Target, a bacterial thioredoxin family protein: MKFVELKSQEMLEELKKEGKYLLYFKTSTCNVCDVMQEKIKEKFEDIDLSMGLVQIETMPALRGQYLVFSGPTLLVFDGEKEIHRESRFIELDRLERVLDLWLS

Starting nanobody: QVQLVESGGGSVQAGGSLRLSCAASGSTSSIIAMGWFRQAPGKEREGVAALDVSDGSTYYANSVKGRFTVSLDNAKNTVYLQMNSLKPEDTALYYCAALARPDGDGGGSVYILYWGQGTQVTVSA

Predicted complex (target, then binder):
Amino acid sequence: MKFVELKSQEMLEELKKEGKYLLYFKTSTCNVCDVMQEKIKEKFEDIDLSMGLVQIETMPALRGQYLVFSGPTLLVFDGEKEIHRESRFIELDRLERVLDLWLS
Amino acid sequence: QVQLVESGGGSVQAGGSLRLSCAASGSTSSIIAMGWFRQAPGKEREGVAALDVSDGSTYYANSVKGRFTVSLDNAKNTVYLQMNSLKPEDTALYYCAALARPDGDGGGSVYILYWGQGTQVTVSA
């Protein structure tokens, strides 16, 4: 899985052109967010998807755009459709099942 | 399950005002946030305004800040969007959305996003 730090709306629009992608929302002071991000990287190393990393402080308008009120928050997109959402205690085995069913 | 019904759309001249309503029904105690989205022809759906049900915090798109106000009537499970100083660029299909945490998952991480059918807003020059 390829991680892309999103620092602008333009970078988000480039990510969306991939058609299938993830978003991961975090705060700058969230150590749990960083640990979870590393676990996702390890578990999904071989998956050909991009995950946009959003620090909410850098792009605060995205909080309202995606209804993100807890960190961390992980979103899965198929084009314009949000197909999966998890917040706080993201379950990696569940995420694996979602991705496997979706990409099969 | 949550159902959302929007109302209050219509046609208005530039500079005018409209008030949209979104009534929630079903498992409304599971709702943790509500918001308004819009989609103009040939464009992606965009977030307009959102409200955190727990503390009343509000969030706005830059294009509507100062003109639009989102509010909640907890007794009626109804979210409103007051739209003032309307512009032709505000013409779109407006959707209500609700973010819910399903019953029976008392520490769960999965959230469900519910959508209404949409209500048309048309602003003429």

The site included a target strand around R85, E86 and S87, loops bearing L67, F69, R88 and F89, and helical residues R63, Q65 and R94. The nanobody's CDR3 paired with the strand, CDR1 and CDR2 met target F69, and framework F37 lay against target Q65 and L67. Numbering is sequential along each chain and follows no antibody scheme. Every structure and binding outcome here came from computation rather than experiment.

The first mutant combined D52→Q and Y59→R in CDR2. Both original residues touched target F69, and Y59 also met target R63. The predicted effect was strongly negative, and no reliable complex could be modelled. Placing arginine beside target R63 may have caused repulsion, but neither mutation was tested alone.

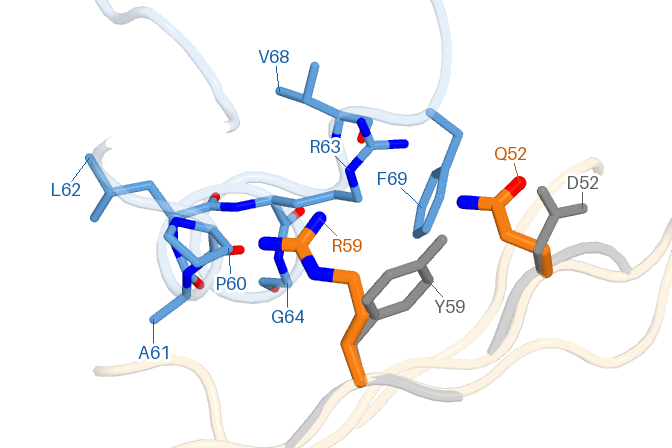
D52→Q and Y59→R overlaid on the earlier pose near target R63 and F69, with old side chains gray, new ones orange and target residues blue. Here and below, any dashes link polar atoms that lie close in one sampled model; some don't hold up in repeat predictions, and the text doesn't count them.

G107→I replaced a CDR3 glycine that grazed target F89. The predicted effect was neutral, and the starting design was retained. Isoleucine also only grazed that ring, suggesting that its bulk found little to bury, although binder Y59 gained contact with target G64.

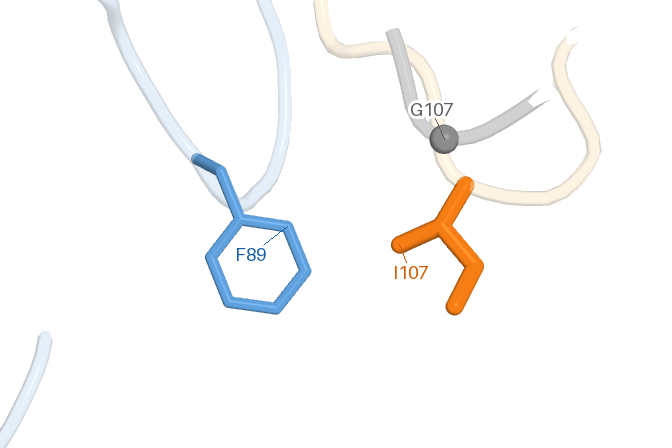
G107→I beside target F89.

Y111→R changed a CDR3 residue that shared a backbone hydrogen bond with target R85 and rested against target R85 and S87. With a positive predicted effect, this mutant became the best design so far. Arginine made the same contacts, so they do not explain the gain.

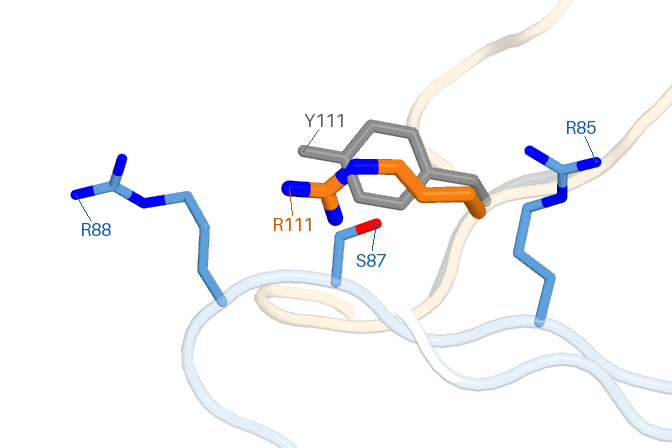
Y111→R among target R85, S87 and R88.

On that background, Y59→F was paired with S109→D. Y59 had touched target R63 and F69, while S109 in CDR3 hydrogen-bonded to target E86 and the backbones of target S87 and F89. The pair had a large negative predicted effect. Phenylalanine lost target R63, and aspartate kept only the S87 bond of those three. A carboxylate near target E86 was plausibly repelled, though losing the tyrosine hydroxyl could also have mattered.

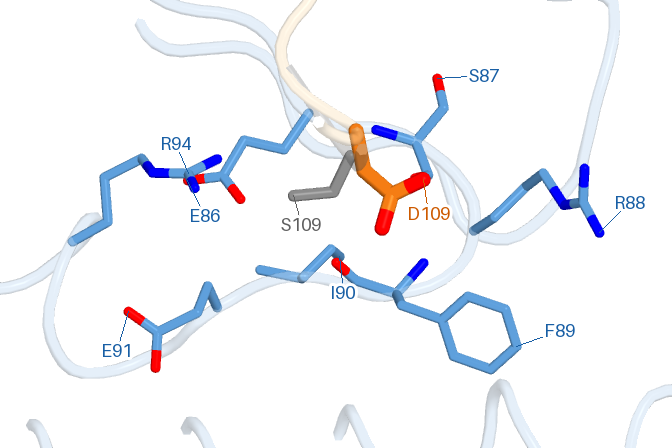
S109→D near target E86, S87, F89 and R94.

G107→S altered a glycine with no stable target contact in the best design so far. The prediction was essentially unchanged, and the mutation was set aside. Serine hydrogen-bonded to target E91, and binder D105 formed a salt bridge with target R94. These gains may have been offset as D105 approached the like charge of target E91 and binder V110 lost contact with target E86.

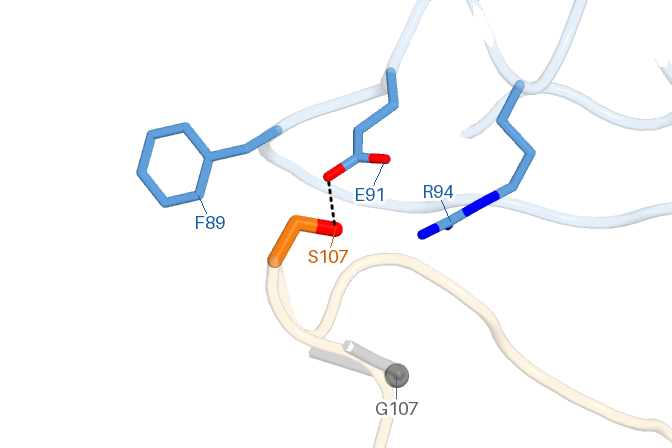
G107→S near target F89, E91 and R94, with the old binder overlaid on the new pose.

Next came Y59→R with L113→N, replacing the tyrosine against target R63 and F69 and a CDR3 leucine that brushed target L67, E82 and R85. The predicted effect was sharply negative, leaving no dependable pose. Both mutations removed nonpolar surface near hydrophobic target residues, so either could have been responsible.

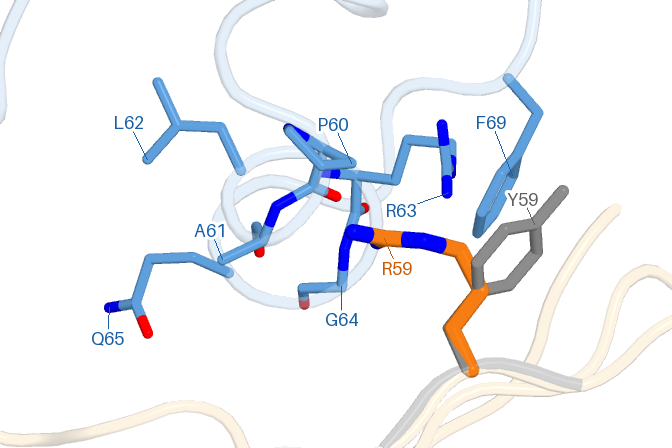
Y59→R overlaid on the earlier pose near target R63, G64 and F69.

S109→L, made alone, exchanged the serine bonded to target E86, S87 and F89. Its predicted effect was strongly negative, and the binder could not be placed with confidence. Leucine is larger and has no hydroxyl, which suggests that this position depended on a small hydrogen-bonding side chain.

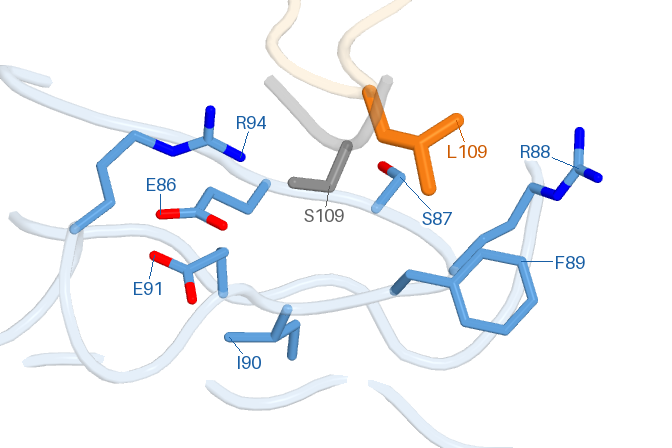
S109→L among target E86, S87, F89 and R94.

A97→M and L113→K changed two CDR3 residues that lightly touched target L67, with L113 also skimming target E82 and R85. A large negative predicted effect followed, without a trustworthy complex. Methionine may have crowded the interface, or lysine may have been poorly suited to the neighbourhood of target L67 and R85.

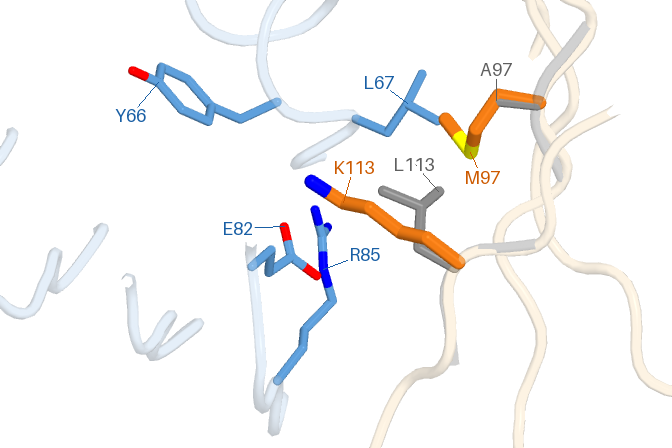
A97→M and L113→K overlaid on the earlier pose near target Y66, L67, E82 and R85.

G106→S added a side chain at a CDR3 position with no persistent target contact. The predicted effect was neutral, so glycine stayed. Serine found no steady partner either, which probably explains the indifference.

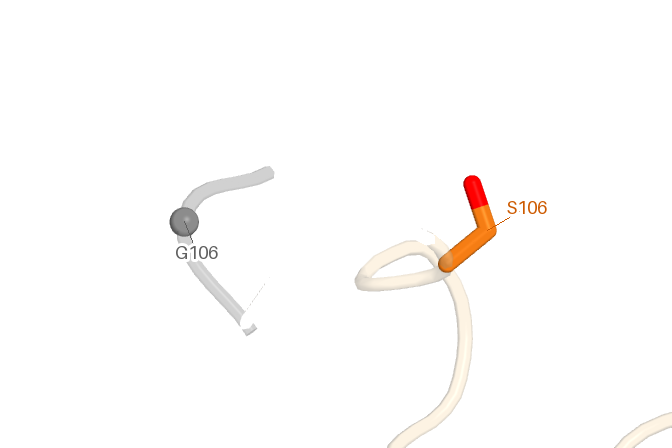
G106→S, with the old binder overlaid on the new pose and no target residue close enough to draw.

G106→Y accompanied S109→H, changing that unengaged glycine and the serine bonded to target E86, S87 and F89. Together they had a strongly negative predicted effect. Tyrosine made no lasting contact. Histidine kept the backbone bond to target S87 and leaned on target F89, but lost the other hydrogen bonds, the likelier source of the damage.

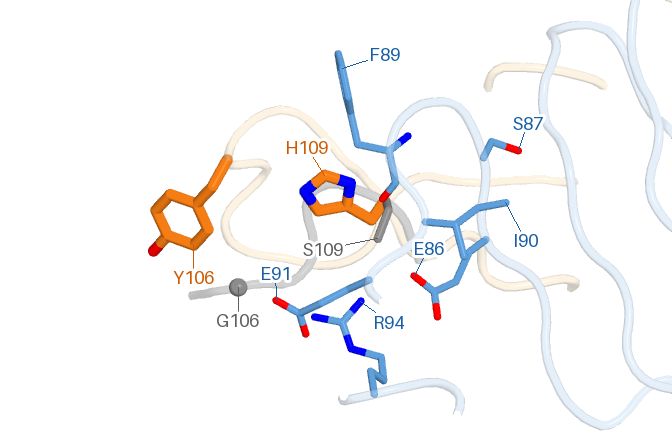
G106→Y and S109→H with target E86, S87, F89 and R94.

Another mutant joined G106→Q to L113→H. The glycine had no regular partner, and the leucine sat at the margin of target L67, E82 and R85. The predicted effect was heavily negative, and the pose was too uncertain to read. Since position 106 had tolerated serine, suspicion fell more on histidine, although glutamine was not cleared.

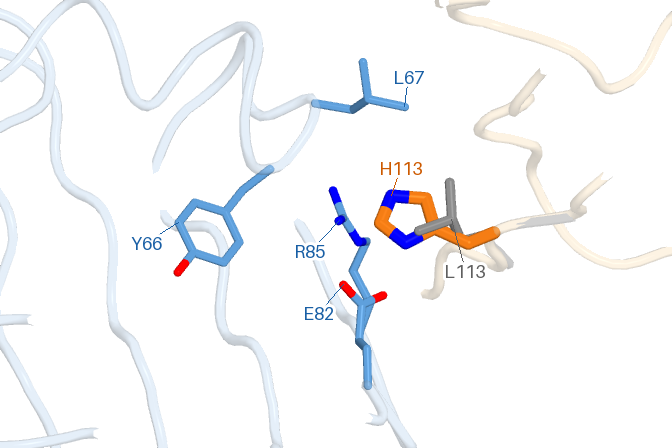
L113→H overlaid on the earlier pose near target L67, E82 and R85.

L99→D put an acid in place of a CDR3 leucine lying against target R85. The prediction hardly moved, and leucine was kept. Aspartate only brushed target L67 and R85 and formed no salt bridge. Binder L113 settled against target L67, perhaps compensating for the lost packing.

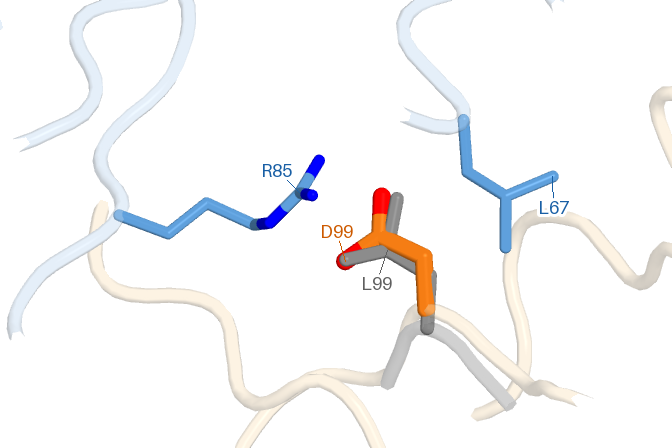
L99→D beside target L67 and R85.

G106→L and V110→T replaced the free glycine and a CDR3 valine nestled against target E86 and R94. The predicted effect was negative by a wide margin. Leucine just reached target R94 and threonine hydrogen-bonded to it, but the valine's packing disappeared, as did that of binder S109 against target E86. The new bond may have been a poor trade for a close fit.

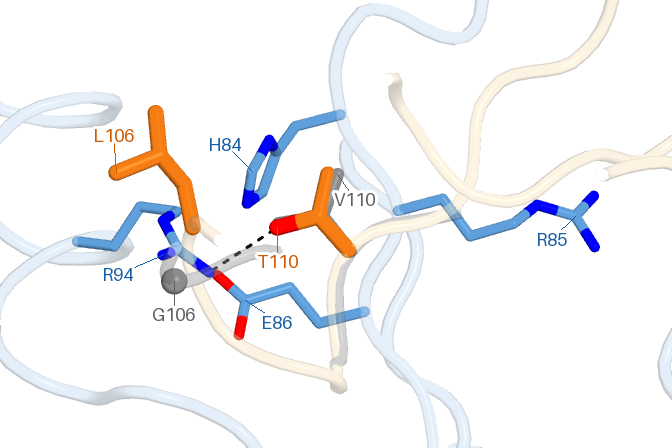
G106→L and V110→T with target R85, E86 and R94.

Y59→K was combined with V110→I, altering the contacts with target R63 and F69 and with target E86 and R94, respectively. This gave a strongly negative predicted effect and no credible pose. Loss of the aromatic ring, extra bulk beside the target strand, or both could account for it.

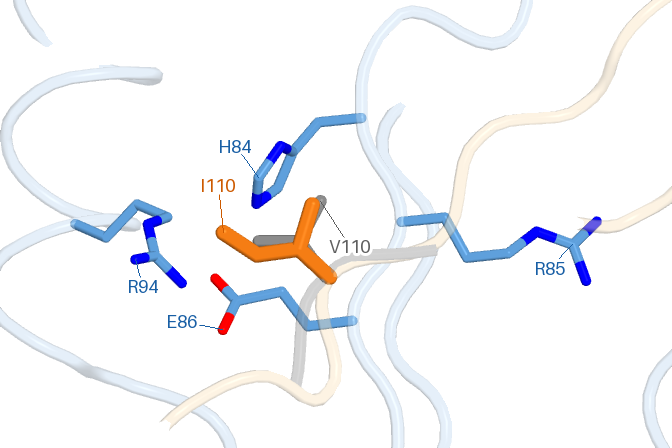
V110→I overlaid on the earlier pose near target R85, E86 and R94.

D52→E and R111→K conserved both charges, at one residue touching target F69 and another touching target R85 and S87. Their predicted effect was neutral, and neither was carried forward. Glutamate still met target F69, while lysine lost target S87 but kept the packing and backbone bond with target R85. Apparently the similar side chains preserved enough of the interface.

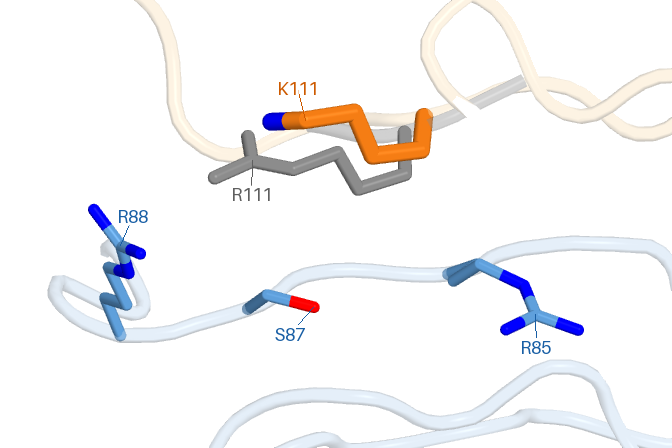
R111→K among target R85, S87 and R88.

M34→T came with R111→E. M34 in CDR1 had no stable target contact, whereas R111 lay along target R85 and S87. The predicted effect was positive, and both mutations entered the best design so far. Glutamate retained the contacts with target R85 and hydrogen-bonded to target S87, threonine grazed target L67, and binder R101 gained a hydrogen bond to target S70. An acid plausibly suited this arginine-rich patch, but its share of the gain was not isolated. Arginine had also beaten tyrosine here, so a flexible polar side chain may have mattered more than the sign of its charge.

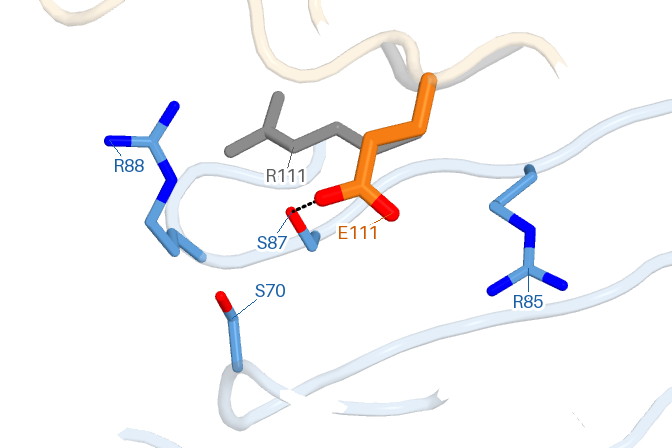
R111→E with target S70, R85, S87 and R88.

A33→G and G107→S were then made together. A33 in CDR1 rested on target F69, and G107 had no consistent partner. The pair was predicted to have a positive effect and was carried forward. G33 and S107 only skimmed target F69 and F89, respectively, while binder L99 shifted its packing from target L67 to F69. Removing the methyl group may have let that ring settle against the leucine. G107→S had been neutral alone, but on an earlier background, so the credit remained uncertain.

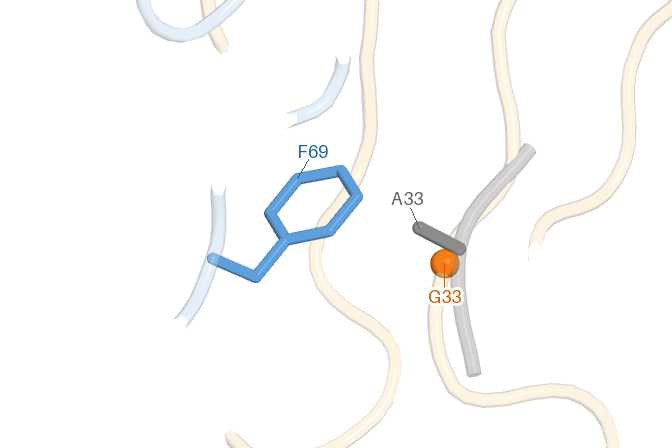
A33→G beside target F69.

L99→I and L113→Y changed the leucine against target F69 and R85 and the one loosely touching target L67, E82 and R85. The predicted effect was negative, and both leucines stayed. Isoleucine had added contact with target L67, while tyrosine pressed against all three of its neighbours and hydrogen-bonded to the backbone of target Y66. These richer contacts do not explain the decline.

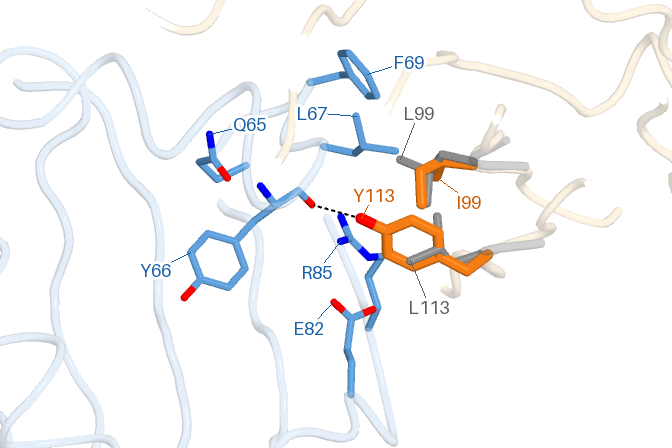
L99→I and L113→Y among target Y66, L67, F69, E82 and R85.

G33→F placed an aromatic ring where glycine had made glancing contact with target F69. The predicted effect was strongly negative, with no reliable pose. There was probably too little room for a second ring at a position that had accommodated alanine and glycine.

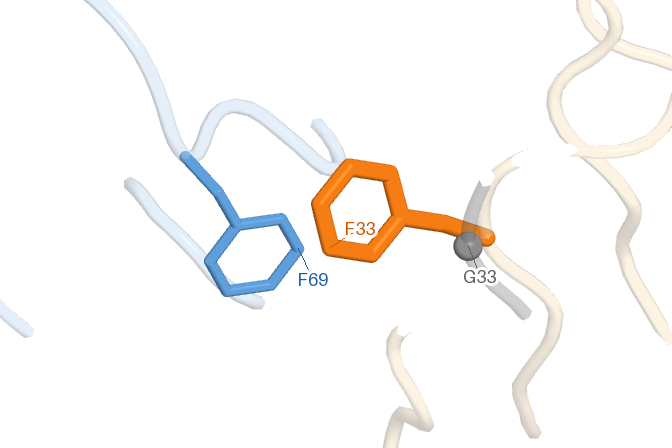
G33→F beside target F69.

The best design overall carried A33→G, M34→T, G107→S and Y111→E, the last reached by way of arginine. Its predicted binding was far better than that of the start, and its interface was modelled with confidence. In that model, binder E111 formed a salt bridge with target R85, and the backbones of binder G106 and G108 hydrogen-bonded to target R88.

Final sequence: QVQLVESGGGSVQAGGSLRLSCAASGSTSSIIGTGWFRQAPGKEREGVAALDVSDGSTYYANSVKGRFTVSLDNAKNTVYLQMNSLKPEDTALYYCAALARPDGDGSGSVEILYWGQGTQVTVSA

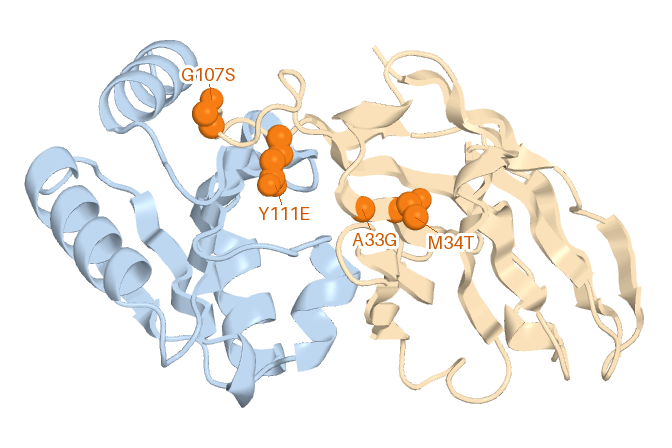
The final complex, with the target pale blue, the binder pale orange and side chains that differ from the start as orange spheres.

Against this target, the predictions favored a CDR3 paired backbone to backbone with target R85 and S87. Along that strand they preferred a small hydrogen-bonding serine at binder position 109, a compact valine at 110 and a flexible polar residue at 111, with glutamate in the best design. Binder R101 added hydrogen bonds to target S70 and S87. Around target F69, they favored a very small residue at binder position 33, with D52, Y59 and L99 against the ring and framework F37 covering nearby target L67.

The predictions disfavored bulk at binder positions 33 and 109. Every mutant that replaced Y59, V110 or L113 also fared worse, though always alongside a second mutation. Binder positions 106 and 107 tolerated the single mutations tried, and extra contacts alone did not guarantee better predicted binding.